# Nanobody design against ferrous iron transport protein A

A lone lysine stands out as the only charged residue in a largely nonpolar site on ferrous iron transport protein A from Actinomycetes. Our binder is a nanobody, numbered sequentially along its chain rather than by an antibody scheme. All structures and effects here come from a prediction model, and real binding may differ.

Target: MSVLGVGARVVIRYRIEGGFTDALGNLTELDERFCTVATKRDEVRIDLSRVVATKGVPPPPTPRSRREAPDSGS

Starting nanobody: QVQLVESGGGSVQAGGSLRLSCAASGNLTAVVLMGWFRQAPGKEREGVAALNIVLGRTYYADSVKGRFTVSLDNAKNTVYLQMNSLKPEDTALYYCAASEEWSLETPLEPSAYDYWGQGTQVTVSA

Computed backbone of the complex, before any changes:
């Protein structure tokens, strides 16, 4: 069985040349060497050897289709 | 908030095995790290094993490597510690702990964990 982390919403902090950066989104792929985070704009494939931190993130609010409340008068 | 409840402790002879369970409840959506700690009388609490439940990485204290295994049953929100080849020096109160953050440098440090269970006693007789 695969690790149950796929589907989690996370921030992954990883090393890059000159510092660190974050990828925020849903974890879509994970194996023993790499993970992939689907961000708002793209997919980021990260070498797990460069990962230095993870933080759990609550799901973004679901847009709410709000019916107009019954009219109570103005 | 996260609640953690340990079970599975008891007395066993040296060379024996026990499996500890840590049932987690509450708002678990941001939990990324689960750990097992222990504290013997007169000693400081020490990290035993940890699991980054997002990335699947495990961590073990040198004193338990090859003997203890941490695992997760995600359907039951339960983390296990399988303890084999137990020794008298493994005698301690064992705690489950959880965190919403993991960092490479501190997976076995108590200060990295925000939520704690009340502990379950393991006693290993010679």
């Amino acid at each position: 069985m695969s690790v149950l982390g796929v589907g989690a919403r996370v921030v992954i902090r990883y090393r890059i040349e000159g510092g660190f950066t974050d990828a925020l989104g849903n974890l879509t792929e994970l194996d023993e060497r790499f993970c992939t985070v689907a961000t708002k704009r793209d997919e980021v494939r990260i070498d797990l050897s460069r990962v230095v931190a993870t933080k759990g993130v609550p799901p973004p609010p679901t847009p709410r289709s709000r019916r107009e409340a019954p009219d109570s008068g103005s | 908030q996260v609640q953690l409840v340990e079970s599975g402790g008891g007395s066993v002879q040296a060379g024996g095995s026990l499996r500890l369970s840590c049932a987690a409840s509450g708002n678990l959506t941001a939990v990324v790290l689960m750990g097992w700690f222990r504290q013997a009388p007169g000693k400081e609490r020490e990290g035993v094993a940890a699991l980054n439940i997002v990335l699947g990485r495990t961590y073990y204290a040198d004193s338990v490597k090859g003997r203890f295994t941490v695992s997760l049953d995600n359907a039951k929100n339960t983390v296990y510690l399988q303890m084999n080849s137990l020794k008298p020096e493994d005698t301690a109160l064992y705690y489950c702990a959880a965190s919403e953050e993991w960092s490479l440098e501190t997976p076995l440090e108590p200060s990295a964990y925000d939520y704690w269970g009340q502990g379950t006693q393991v006693t290993v007789s010679a």

Initially, the binder's CDR3 lies along the target strand from Val52 to Gly56, forming backbone hydrogen bonds and a salt bridge to that lysine, Lys55. CDR2 meets the target's Val10, Leu48 and Thr54. Each round mutates the running best, beginning with this design.

## Round 1: L104P+L108F+E109D

The design ranks worse, with no reliable pose. The binder's Leu104 packs against target Val52 and shares a backbone hydrogen bond with it. Proline lacks an amide hydrogen and may disrupt that pairing, though the other mutations, at positions without stable contacts, could contribute.

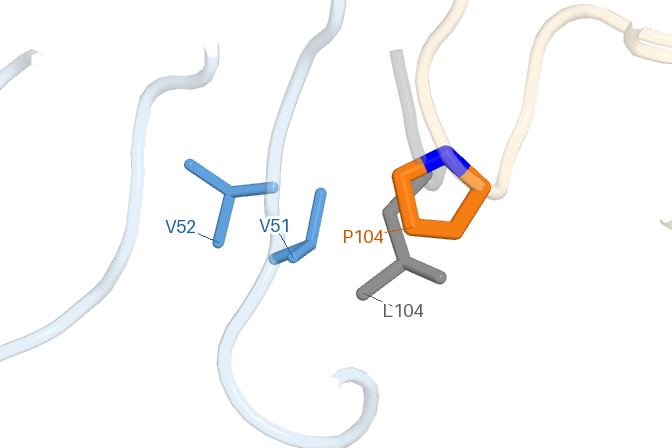
L104P beside target Val51 and Val52, with the old side chain gray, the new one orange and target residues blue. The close-ups each come from a single predicted structure, whose polar contacts are dashed; the description keeps to bonds found in a majority of the models.

## Round 2: A30G+G56R+S103D

These mutations are expected to hurt. The binder loses the Ala30 methyl that rests on target Gly56, and gains charges at 56 and 103, positions with little or no contact. The pose becomes uncertain, leaving the cause unresolved.

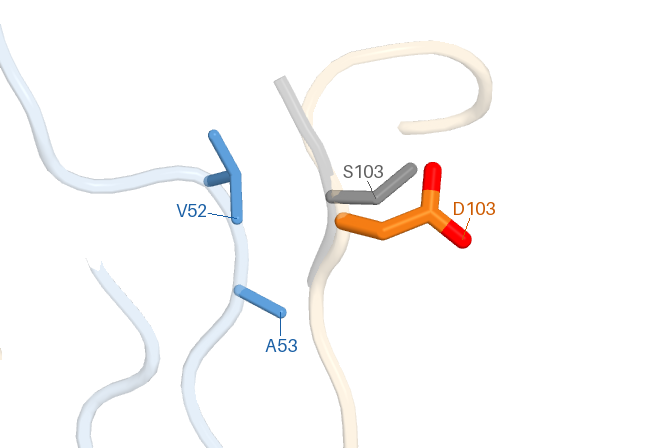
S103D near target Val52 and Ala53.

## Round 3: N52I+L55N+S103N

Predicted affinity decreases sharply, and the model cannot place the binder confidently. Isoleucine cannot reproduce the side-chain hydrogen bonding of binder Asn52, a partner of target Thr54. Asparagine also seems a poor substitute for binder Leu55 against the greasy target Leu48.

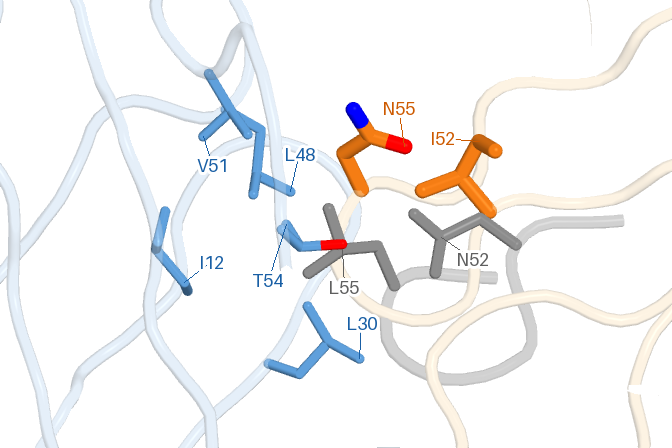
L55N and N52I among target Ile12, Leu30, Leu48, Val51 and Thr54.

## Round 4: A30V+E101D+S103Q

This combination ranks far worse. The binder's Glu101 packs on target Lys55 and forms the salt bridge, which the shorter aspartate may struggle to maintain. With three mutations and no dependable pose, that remains a guess.

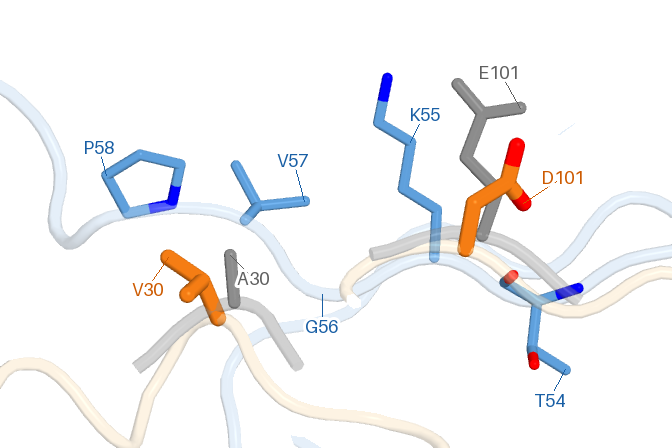
A30V and E101D along target Thr54 to Pro58.

## Round 5: V54H

This single mutation is predicted to impair binding. The binder's Val54, in CDR2, sits against target Val10. No convincing pose emerges with histidine, whose larger, polar ring probably fits this nonpolar spot poorly.

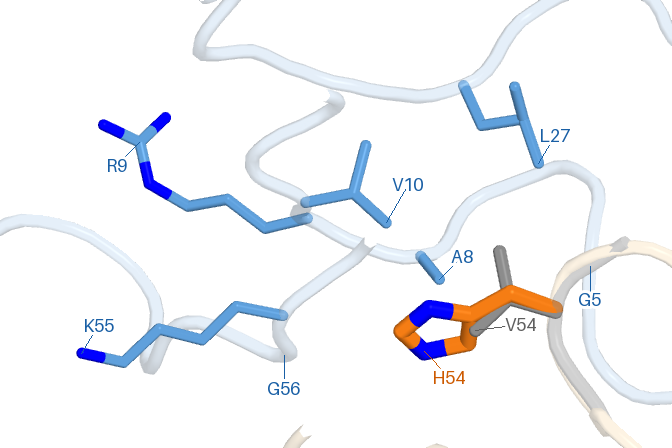
V54H near target Gly5, Ala8, Val10 and Leu27.

## Round 6: R57D+E101D+S103R

The variant underperforms badly in silico and has no settled pose. The binder's Arg57, which packs on target Leu48, becomes short and acidic, while position 103 gains a bulky cation. E101D again accompanies a large drop, but is never tested alone.

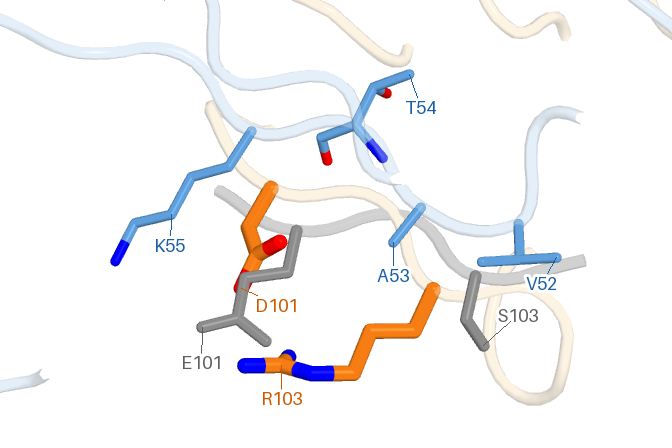
E101D and S103R opposite target Val52 to Lys55.

## Round 7: S103L

The ranking is essentially unchanged. Like serine, leucine only grazes target Val52 and Ala53, so its extra nonpolar surface apparently goes unused. The binder's Glu101 also stops packing on target Lys55. The starting design remains the running best.

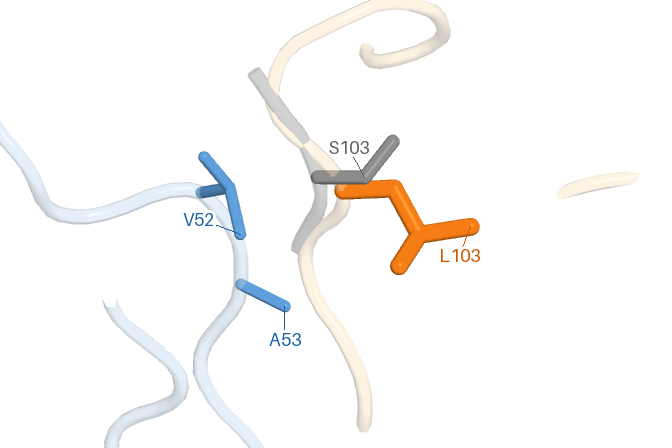
S103L beside target Val52 and Ala53.

## Round 8: T29I+V32I+V54S

The design ranks much worse, with its placement uncertain. The binder's Thr29 and Val32, in CDR1, only skim the target. Serine at 54 removes the branched nonpolar group that meets target Val10, a plausible but unisolated cause.

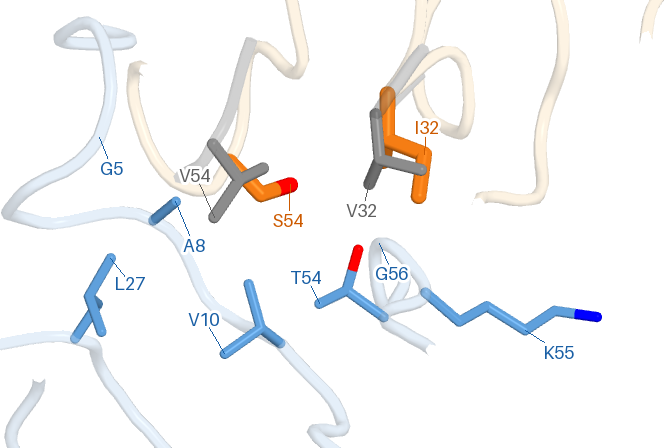
V54S and V32I near target Ala8, Val10 and Thr54 to Gly56.

## Round 9: A30T

Predicted affinity increases. The binder's Ala30 packs only on target Gly56, whereas threonine also reaches Val57 and Pro58, and this broader contact likely explains the gain. Similarly shaped valine appeared in round 4, but its companions obscure its effect. A30T enters the running best.

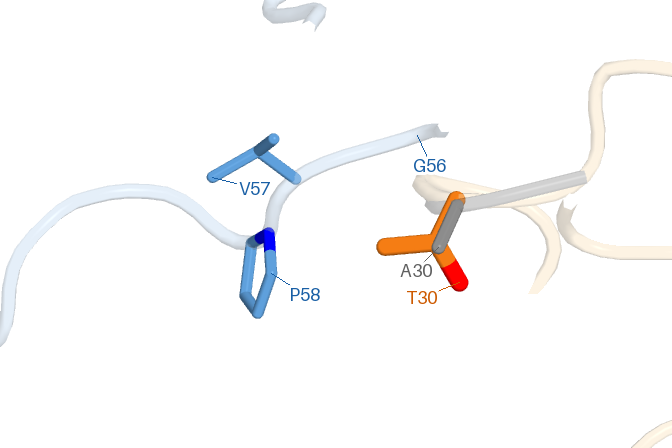
A30T against target Gly56, Val57 and Pro58.

## Round 10: I53L+L55V+W102M

The set is expected to hurt considerably, and no reliable pose remains. The binder's Trp102 covers target Val51 through Thr54 and pairs with the Thr54 backbone. Flexible methionine may not replace that broad ring, and shortening binder Leu55, which also touches Thr54, may add to the loss.

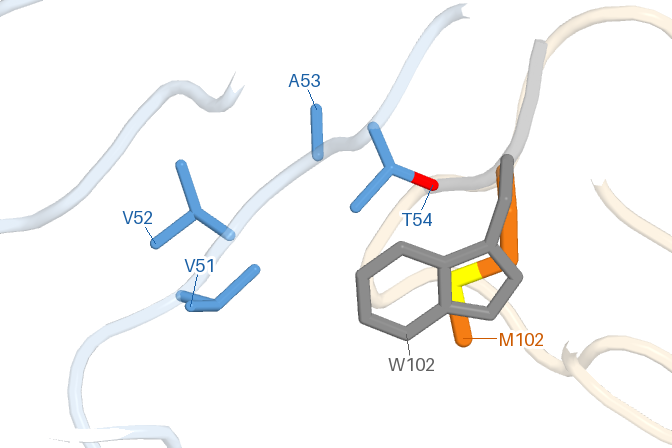
W102M over target Val51 to Thr54.

## Round 11: T30N+N52D+W102L

Predicted affinity decreases steeply. Three binder contacts are altered: Thr30 on target Gly56 to Pro58, the Asn52 hydrogen bond to target Thr54, and the Trp102 ring. Without a trustworthy pose, we cannot apportion the damage.

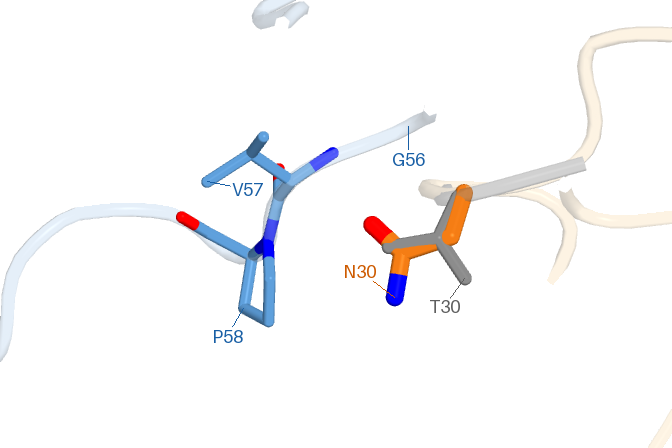
T30N beside target Gly56, Val57 and Pro58.

## Round 12: V54S+L55I+G56F

This variant ranks far worse. The binder's Ser54 trades packing on target Val10 for packing and a hydrogen bond with Thr54. Binder Ile55 meets target Leu48 instead of Thr54, and Phe56 reaches target Leu30. The salt bridge to target Lys55 disappears. New contacts need not mean a better design, and leaving Val10 may be costly.

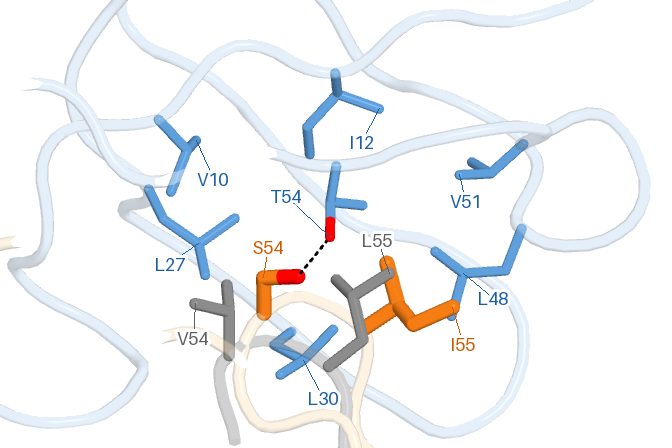
V54S and L55I among target Val10, Ile12, Leu27, Leu48 and Thr54.

## Round 13: I53V+E100P+E101F

The trio outperforms the running best in silico and is carried forward. The binder's Phe101 gives up the salt bridge but packs on target Ala53 and Lys55, presumably using lysine's hydrocarbon stem. Pro100 keeps the backbone hydrogen bond to target Gly56, and Val53 stays peripheral. Binder Val32 gains packing on target Thr54 as Leu55 loses it. Credit belongs to the set.

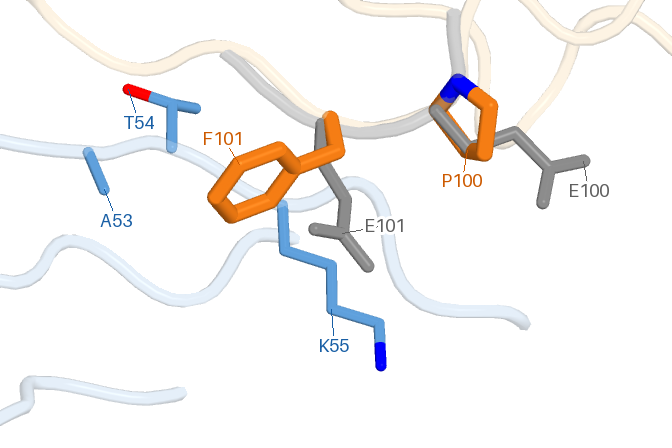
E101F and E100P along target Ala53, Thr54 and Lys55.

## Round 14: L33V+T58P+P100S

These mutations are predicted to improve binding, and all three join the running best. Binder positions 33 and 58 have no stable target contact before or after, and Ser100 retains the backbone bond to target Gly56. The effect may be indirect: binder Asn52 regains its hydrogen bond to target Thr54 and Leu55 picks up target Cys35, although Trp102 leaves target Val51.

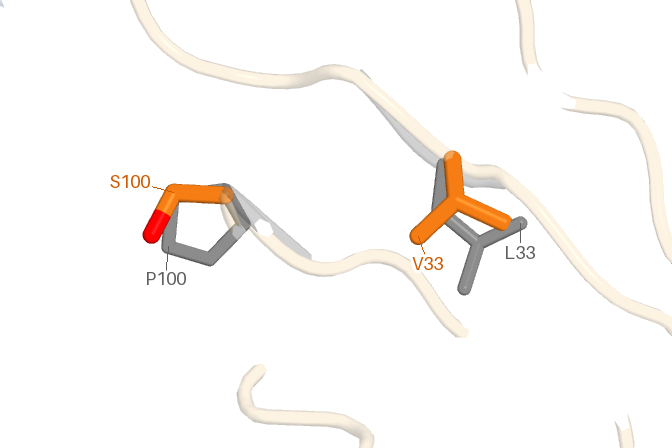
P100S and L33V, with no target residue near enough to draw.

## Round 15: V31I+L108F+E109L

Predicted affinity holds about level, so the running best stays. None of these binder positions makes lasting target contact with either side chain. The binder's Trp102 loses its packing on target Thr54, without evident cost.

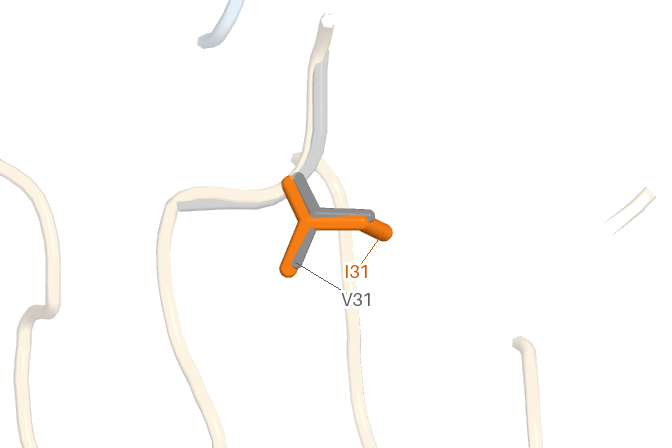
V31I, with no target residue close enough to show.

## Round 16: F101I+S103P+L104R

The design ranks far worse and cannot be confidently placed. It replaces the binder's Phe101 ring on target Ala53 and Lys55, and puts a charge where Leu104 meets target Val52. Proline between them could also distort the paired backbone.

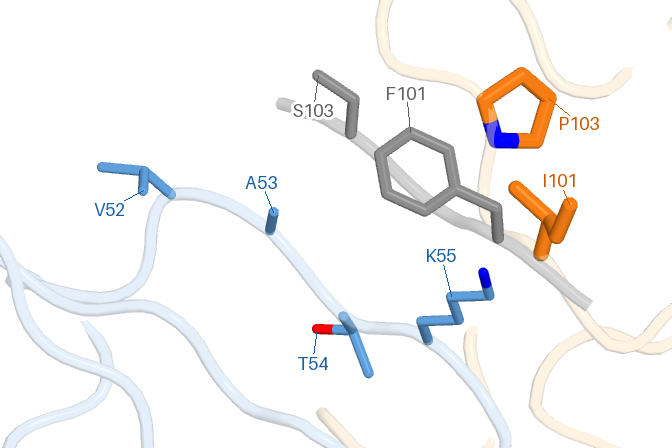
F101I and S103P along target Val52 to Lys55.

## Round 17: R57M+S100K+W102Y

The variant performs about equally in silico and is not adopted. The binder's Met57 only brushes target Leu48, losing arginine's hydrogen bond to that backbone. Tyr102 lacks tryptophan's packing, yet it and Lys100 keep their backbone bonds to target Thr54 and Gly56, respectively, which may explain the tolerance.

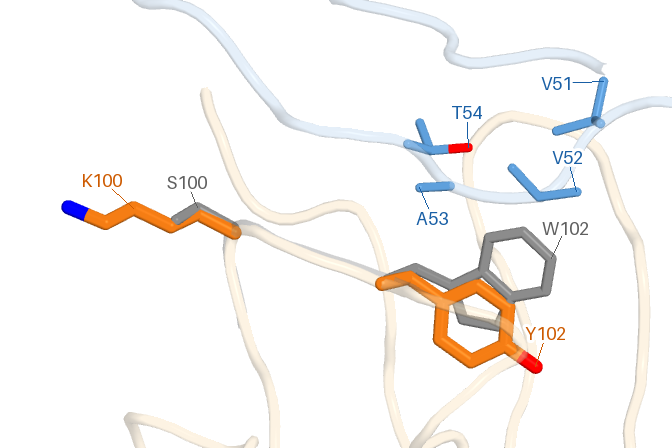
W102Y and S100K near target Val51 to Thr54.

## The overall best design

The round 14 design is the overall best, ranking far better than the start with a confidently predicted interface. It carries A30T+L33V+I53V+T58P+E100S+E101F.

Final nanobody: QVQLVESGGGSVQAGGSLRLSCAASGNLTTVVVMGWFRQAPGKEREGVAALNVVLGRPYYADSVKGRFTVSLDNAKNTVYLQMNSLKPEDTALYYCAASSFWSLETPLEPSAYDYWGQGTQVTVSA

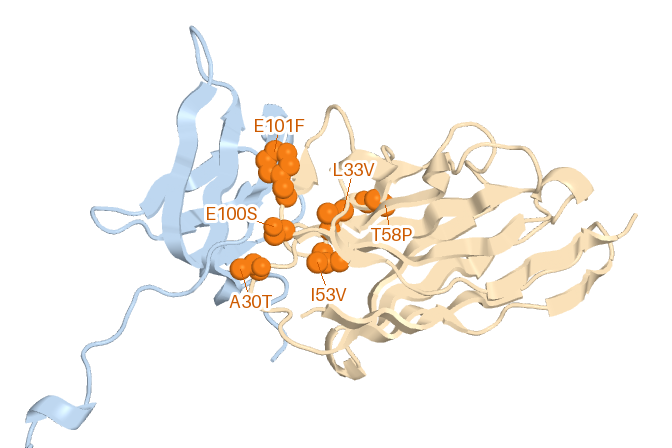
The final complex, with the target pale blue, the binder pale orange and side chains that differ from the start as orange spheres.

## What the target wants

The predictions favor a CDR3 whose backbone at 100, 102 and 104 pairs with target Gly56, Thr54 and Val52. The side chain at binder 100 can vary. Position 102 appears to suit an aromatic ring, and 104 a nonpolar leucine. Phenylalanine at 101 covers target Ala53 and Lys55, so the salt bridge seems dispensable.

In CDR1, threonine at 30, against target Gly56 to Pro58, is the one isolated gain. In CDR2, the models favor compact Val54 on target Ala8 and Val10, and Leu55 among target Ile12, Leu27, Cys35 and Leu48. Binder Asn52 and Arg57 supply hydrogen bonds to target Thr54 and the Leu48 backbone, while framework Leu72 and Asn74 rest on target Leu4.

The predictions argue against histidine at binder 54. More tentatively, since the evidence comes from combinations, they disfavor serine at 54, asparagine at 55, aspartate at 101, nonaromatic residues at 102, and proline at 103 or 104.